User: My target is a periplasmic heavy metal sensor from an unclassified Gemmatimonadota bacterium, possibly just one domain of it.

Target sequence: MELLFRDITLTPAQQAKVDSIQAHYRSERPSFTPGTPPDSATRDKIRALFQRERDDLRAVLTPDQQKTFDRNVEEMRQRRPGGGS

Starting minibinder: MPPLSPAARRRIEELAREVVRNNGSLAYLKFQRLVSEGAFPGATEDQLFDVFMDVVQRVAARRA

Computed backbone of the complex, before any changes:
């Protein structure tokens, strides 16, 4: 399920760009030995890559689609707690 | 670092597979949400991020 693109209809050209961006960031992640945690600088680099990937995906969209994308991101960050304040 | 429950580890593994498959932005957002909900009590955000990325590396290394 792709909640980021909920209520957004991508053209074939947009879909191809999305696929390419995702593949690019998958290949750009630093490689390290499993079981060996990244150091602080590597952790920060990886976090920045995830953020940049989202920014690049957003840039594929039209301004109206970007508004919907931002709403989807905000909805994913927000959690509806069971009656809490 | 406290051990993760089997269910929590399964959820992190599923998100890590999404990163490997090409849904990194979505998987990371879902991960951040689970952390903010307190789904993994007793662990810091950095510890959980390290677990998440360790699984990503293991899945990517297998390339199955």
């Amino acid at each position: 399920m792709e909640l980021l693109f909920r209520d957004i209809t991508l053209t074939p050209a947009q879909q191809a760009k999305v696929d390419s961006i995702q593949a690019h960031y998958r290949s750009e992640r630093p490689s390290f030995t499993p079981g060996t945690p990244p150091d602080s600088a590597t952790r920060d680099k990886i976090r920045a890559l995830f953020q940049r990937e989202r920014d690049d995906l957003r840039a594929v969209l039209t301004p109206d689609q970007q508004k919907t994308f931002d709403r989807n991101v905000e909805e994913m960050r927000q959690r509806r707690p069971g009656g809490g304040s | 670092m406290p051990p993760l429950s089997p269910a929590a580890r399964r959820r992190i593994e599923e998100l890590a597979r999404e990163v490997v498959r090409n849904n990194g932005s979505l998987a990371y957002l879902k991960f951040q949400r689970l952390v903010s909900e307190g789904a993994f009590p007793g662990a810091t955000e950095d510890q959980l991020f390290d677990v998440f990325m360790d699984v990503v590396q293991r899945v990517a290394a297998r390339r199955a």

How does the binder sit?

Advisor: All structures and binding effects here are computed, not measured. The binder mainly uses its second and third helices. Its Val19, Tyr28, Phe52 and Met53 surround target Phe50, while its Leu26 and Leu29 meet target Leu4 and Met76. Binder Asp46 and Asp50 form salt bridges with target Arg43.

User: Should I expect Val19 to Ile, Tyr28 to Phe, Arg33 to His and Phe52 to Gln to leave binding intact, or change it?

Advisor: Change it, for the worse, by prediction. Histidine might ease repulsion from target Arg79, but the other three substitutions all alter the surroundings of target Phe50. This variant cannot be placed reliably, so its new contacts are unknown.

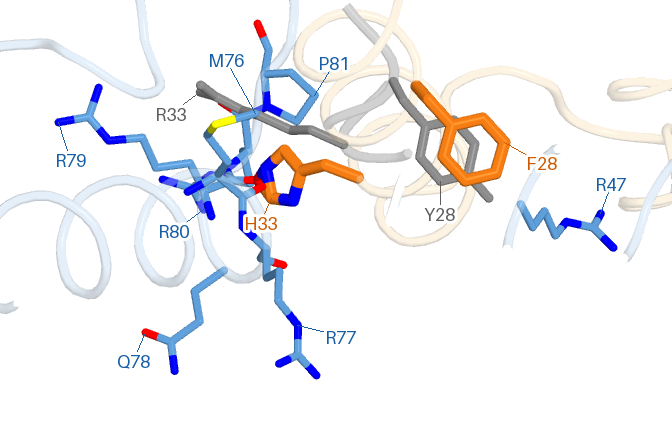
Arg33 to His and Tyr28 to Phe with target Arg47, Met76 and Arg79; old side chains are gray, new ones orange and target residues blue. Here and below, any dashes link polar atoms that lie close in one sampled model; the text follows the consensus of the predictions, so the two can differ.

User: Suppose Val19 to Ala, Leu26 to Ala, Asp50 to Glu and Gln57 to Phe were introduced. What would happen?

Advisor: Binding would probably weaken. The pose is uncertain, but the alanines may leave gaps where valine met target Phe50 and leucine met target Leu3, Leu4 and Met76.

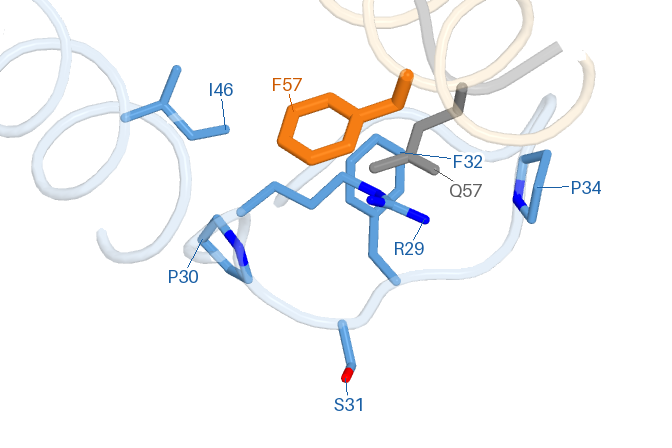
Gln57 to Phe with target Arg29, Phe32 and Pro34.

User: Would you expect Asn22 to Tyr and Phe52 to Tyr to loosen the binder's hold?

Advisor: Yes, it is predicted to loosen. Asn22's backbone hydrogen-bonds to target Gln22, and Phe52 touches target Phe50. A bulky ring or an added hydroxyl might fit poorly there, though no dependable pose shows it.

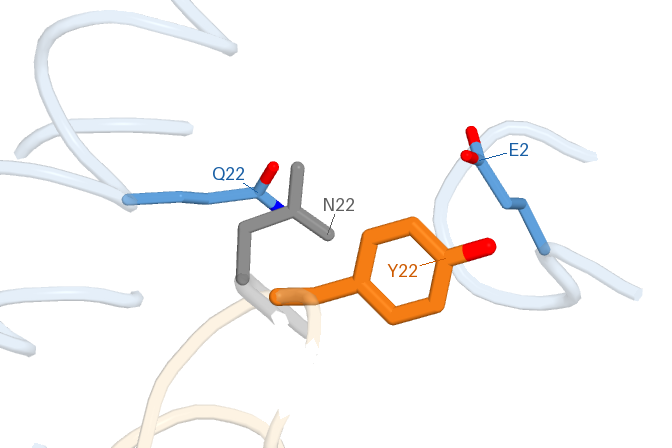
Asn22 to Tyr, overlaid on the earlier pose, with target Glu2 and Gln22.

User: Categorise Ser25 to Ala with Leu29 to Ile: affinity-enhancing, affinity-reducing or affinity-neutral.

Advisor: Affinity-enhancing, as modelled. Serine's hydrogen bond to the target's Arg54 backbone gives way to one from alanine's backbone to target Glu53. Isoleucine keeps target Val73 and Met76 but leaves Leu4 and Arg54. Alanine's preference for helices may help. Both carry forward into the running best.

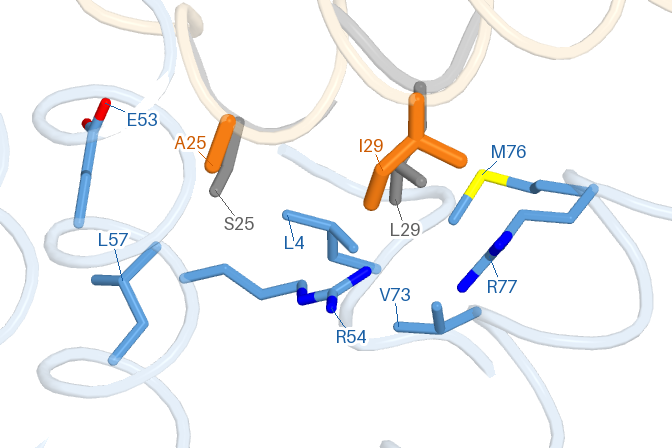
Ser25 to Ala and Leu29 to Ile with target Glu53, Arg54, Val73 and Met76.

User: Classify binding after Asn22 to Gly, Leu26 to Trp, Glu37 to Tyr and Gln57 to Glu: increased, decreased or unchanged.

Advisor: Predicted to be increased. Tryptophan keeps leucine's contacts and adds hydrogen bonds to target Glu2 and the Met1 backbone. Tyrosine rests against target Arg80 and Pro81, where glutamate only grazed the tail. Glu57 adds target Pro34, and glycine retains the backbone bond to target Gln22. Broader coverage may explain the gain, and all four join the running best.

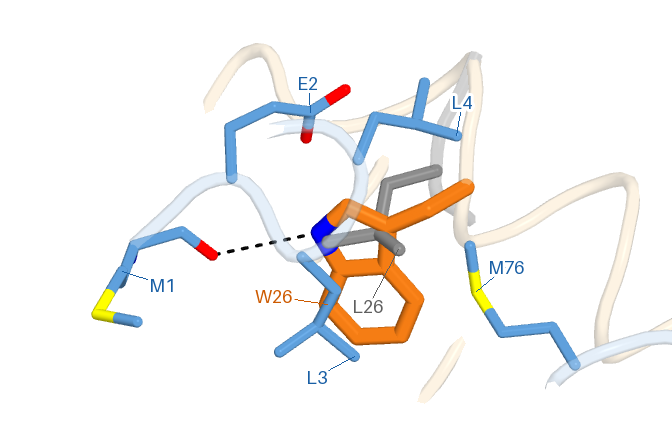
Leu26 to Trp with target Met1, Glu2, Leu3, Leu4 and Met76.

User: True or false: Tyr28 to Trp with Asp50 to Glu would boost affinity.

Advisor: False; predicted affinity goes down. Tryptophan still meets target Arg47 and Phe50, and glutamate still pairs with target Arg43. Binder Phe52 loses target Phe50, but otherwise the contacts explain little.

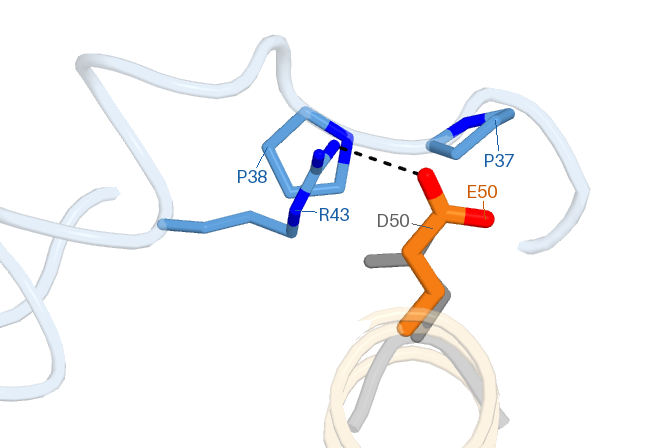
Asp50 to Glu with target Pro37, Pro38 and Arg43.

User: Should I expect Trp26 to Asn and Val56 to Tyr to preserve binding, or change it?

Advisor: Change it, much for the worse, with no reliable pose predicted. Small, polar asparagine probably covers target Leu3, Leu4 and Met76 poorly. Tyrosine also adds bulk where valine only brushed target Arg29.

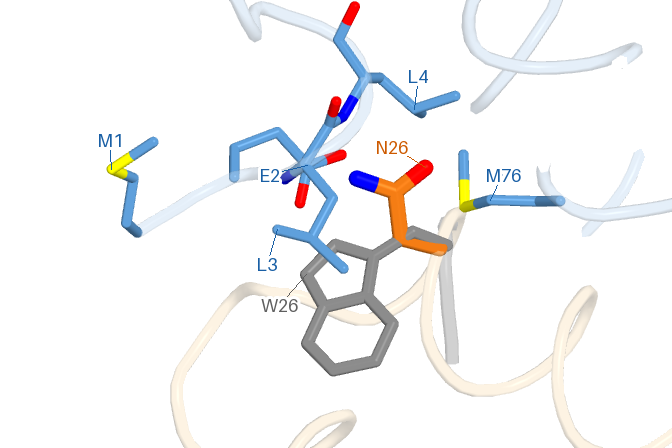
Trp26 to Asn, overlaid on the earlier pose, with target Leu3, Leu4 and Met76.

User: Suppose the binder took Asp46 to His and Phe49 to Val. What then?

Advisor: Binding would probably weaken sharply. Asp46 forms salt bridges with target Arg43 and Arg47, while Phe49 lies against both and Ile46. Removing the charge and the ring plausibly undermines that patch, though the new arrangement is unresolved.

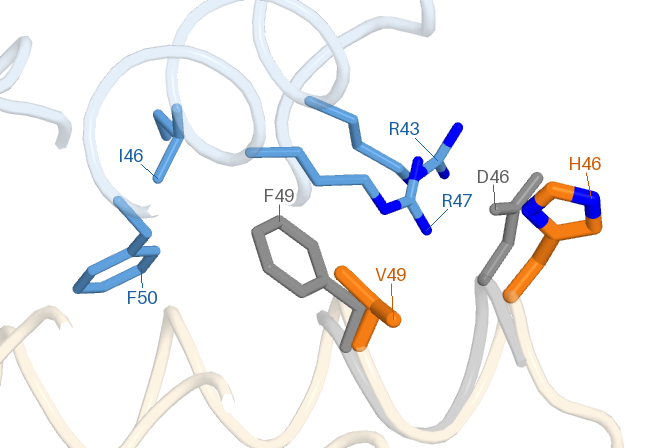
Phe49 to Val and Asp46 to His, overlaid on the earlier pose, with target Arg43, Ile46 and Arg47.

User: Would Gly24 to His and Tyr28 to Ile loosen the hold?

Advisor: Yes, greatly, in the prediction. Histidine gains contacts that glycine lacked, including target Tyr25, Arg26 and a hydrogen bond to Glu53. However, isoleucine loses target Arg47, and binder Gly22 and Phe52 lose target Gln22 and Phe50 respectively. New contacts may come at their neighbours' expense.

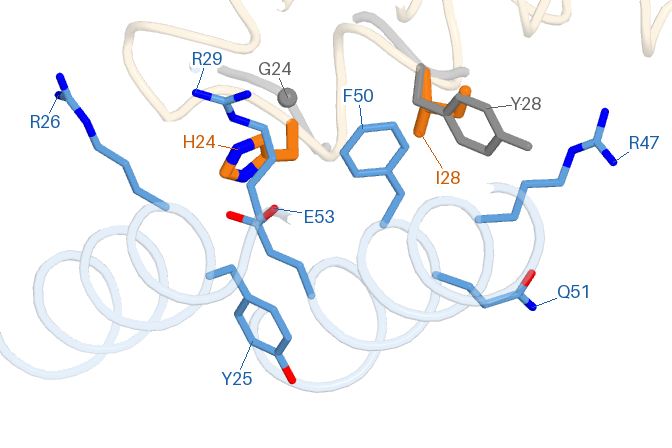
Gly24 to His and Tyr28 to Ile with target Arg26, Arg47, Phe50 and Glu53.

User: How would you categorise Tyr28 to Met, Asp46 to Tyr, Glu57 to Gln and Arg58 to Ser?

Advisor: Strongly affinity-reducing, as computed, with an uncertain pose. The ring beside target Phe50 and the charge facing target Arg43 and Arg47 both go, and both binder residues touching target Pro34 change. Any of these could contribute.

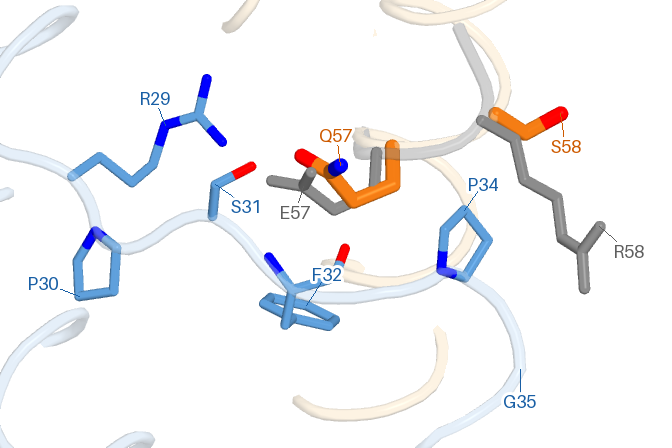
Glu57 to Gln and Arg58 to Ser, overlaid on the earlier pose, with target Phe32 and Pro34.

User: Classify the effect of Asn23 to Lys, Trp26 to Asn, Tyr37 to Met and Asp50 to Gln.

Advisor: Decreased predicted binding. Lysine reaches target Glu2, but asparagine gives up target Leu3 and Met76, methionine finds no steady partner, and neutral glutamine loses the salt bridge to target Arg43. The losses apparently outweigh the gains.

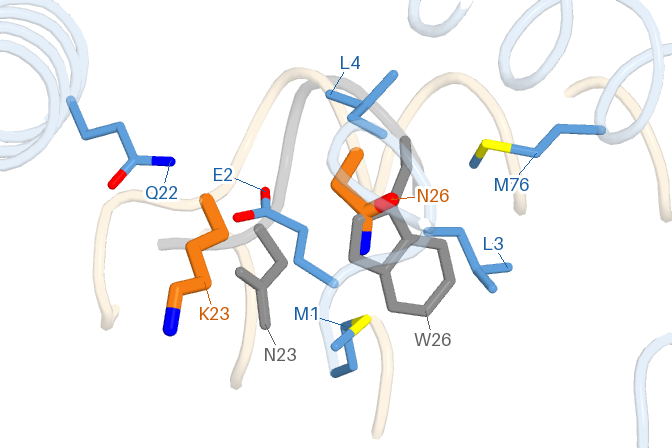
Trp26 to Asn and Asn23 to Lys with target Glu2, Leu3, Leu4 and Met76.

User: True or false: Asp50 to Ile with Val56 to Gln would raise affinity.

Advisor: False; predicted affinity falls steeply, and the binder's placement becomes unclear. Isoleucine cannot form aspartate's salt bridge with target Arg43. Val56 hardly meets the target, so its replacement might instead disturb the binder's own fold.

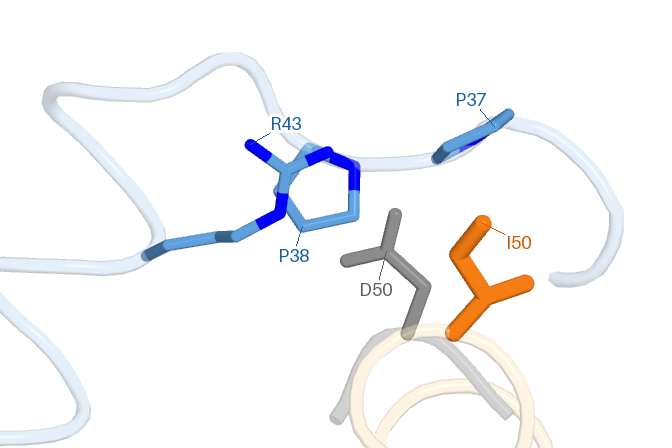
Asp50 to Ile, overlaid on the earlier pose, with target Pro37, Pro38 and Arg43.

User: Should I expect binding to stay intact after Asn23 to Val, Arg33 to Tyr, Asp54 to Glu and Glu57 to Ile?

Advisor: No, expect it to become much worse. In the running best, Arg33 hydrogen-bonds to the target backbone at Met76 and Arg79, and Asp54 does so at Gly35. Such bonds depend on reach and angle and may be lost, but no trustworthy pose confirms this.

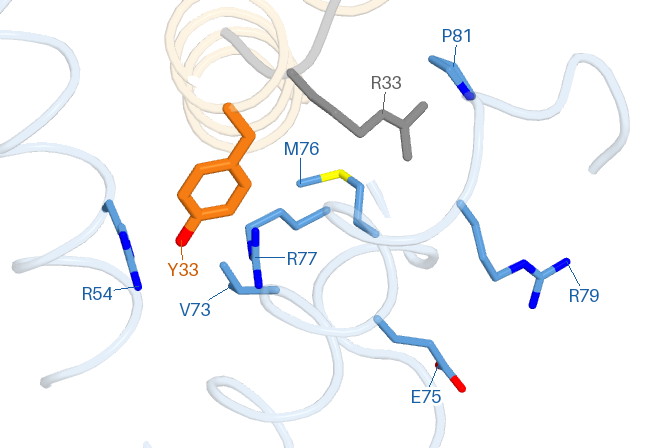
Arg33 to Tyr with target Met76, Arg77 and Arg79.

User: Suppose Arg21 to Trp, Gly24 to Tyr, Met53 to Trp and Arg58 to Tyr went in. What would happen?

Advisor: Binding would probably weaken greatly. Flexible Met53 fits among target Phe32, Ile46 and Phe50, and Gly24 sits near target Glu53. Large rings may crowd these spots, although the model cannot settle on a pose.

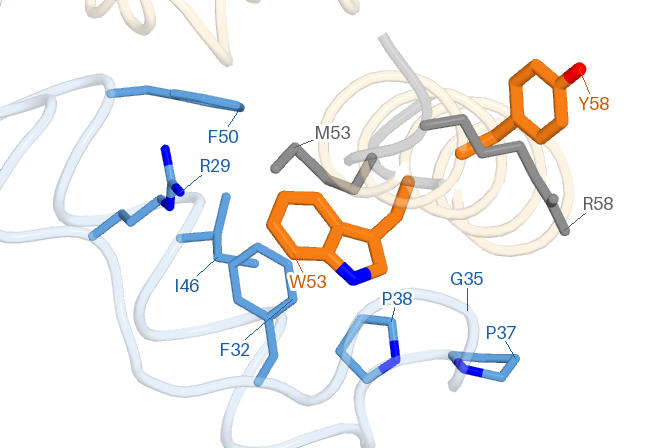
Met53 to Trp and Arg58 to Tyr with target Phe32, Ile46 and Phe50.

User: Would you expect Trp26 to Leu and Ser36 to Lys to loosen the hold?

Advisor: No, it is predicted to tighten. Leucine gives up tryptophan's hydrogen bonds but keeps target Leu3, Leu4 and Met76, suggesting that hydrophobic cover matters more here. Serine had no steady contact, whereas long lysine hydrogen-bonds to target Gln78, which binder Tyr37 now also touches. Both enter the running best, with neither's share isolated.

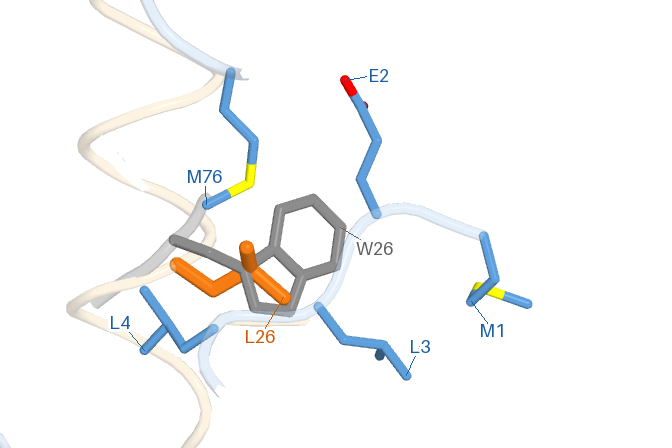
Trp26 to Leu with target Glu2, Leu3, Leu4 and Met76.

User: Categorise Ala25 to Asp, Tyr28 to Asp, Tyr37 to Glu and Arg58 to Glu.

Advisor: Strongly affinity-reducing, by prediction, with no convincing pose. Asp25 would put negative charge beside target Glu53, and the rings against target Phe50 and Pro81 disappear. Acids probably suit these spots poorly despite the target's many arginines.

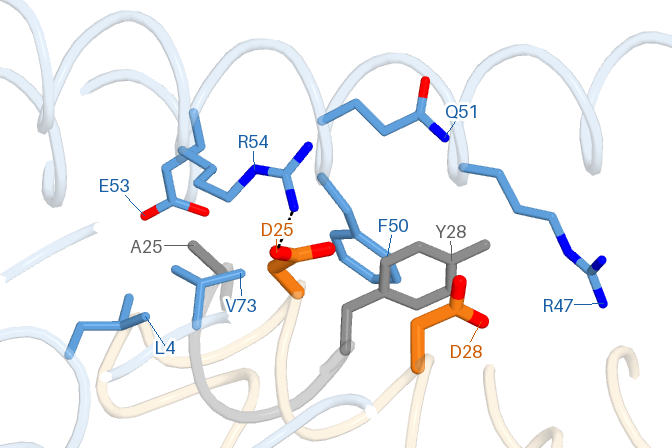
Ala25 to Asp and Tyr28 to Asp with target Phe50, Glu53 and Arg54.

User: Which design is best overall, and what does this target want?

Advisor: The best carries Gly22, Ala25, Ile29, Lys36, Tyr37 and Glu57, with Leu26 restored. It has a confidently modelled interface and is predicted to bind far better than the start.

Final sequence: MPPLSPAARRRIEELAREVVRGNGALAYIKFQRLVKYGAFPGATEDQLFDVFMDVVERVAARRA

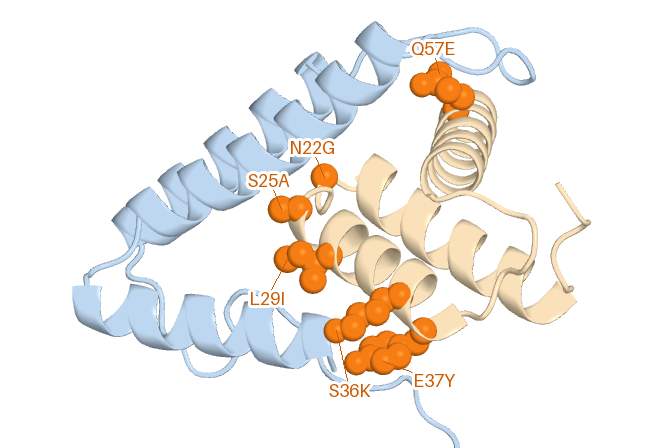
The whole final complex, target pale blue and binder pale orange, with side chains that differ from the start as orange spheres.

Every variant combines substitutions, so individual preferences are inferences. The predictions favor a hydrophobic centre, with binder Val19, Tyr28, Phe49 and Met53 around target Phe50. Beside it, binder Leu26 and Ile29 cover the target's Leu3, Leu4, Val73 and Met76, and small Ala25 sits against target Glu53 and Arg54.

At the edges, they favor matched polar groups: binder Asp46 and Asp50 facing the target's Arg43 and Arg47 patch, Glu57 pairing with target Arg29, Arg33 with target Glu2, and Asp54 bonding to the target's Gly35 backbone. Binder Lys36 and Tyr37 engage the target's tail around Gln78.

They disfavor replacing binder Tyr28, Asp46 or Asp50, putting alanine or asparagine at position 26, and adding rings at positions 22 or 24. Every variant doing so has weaker predicted binding.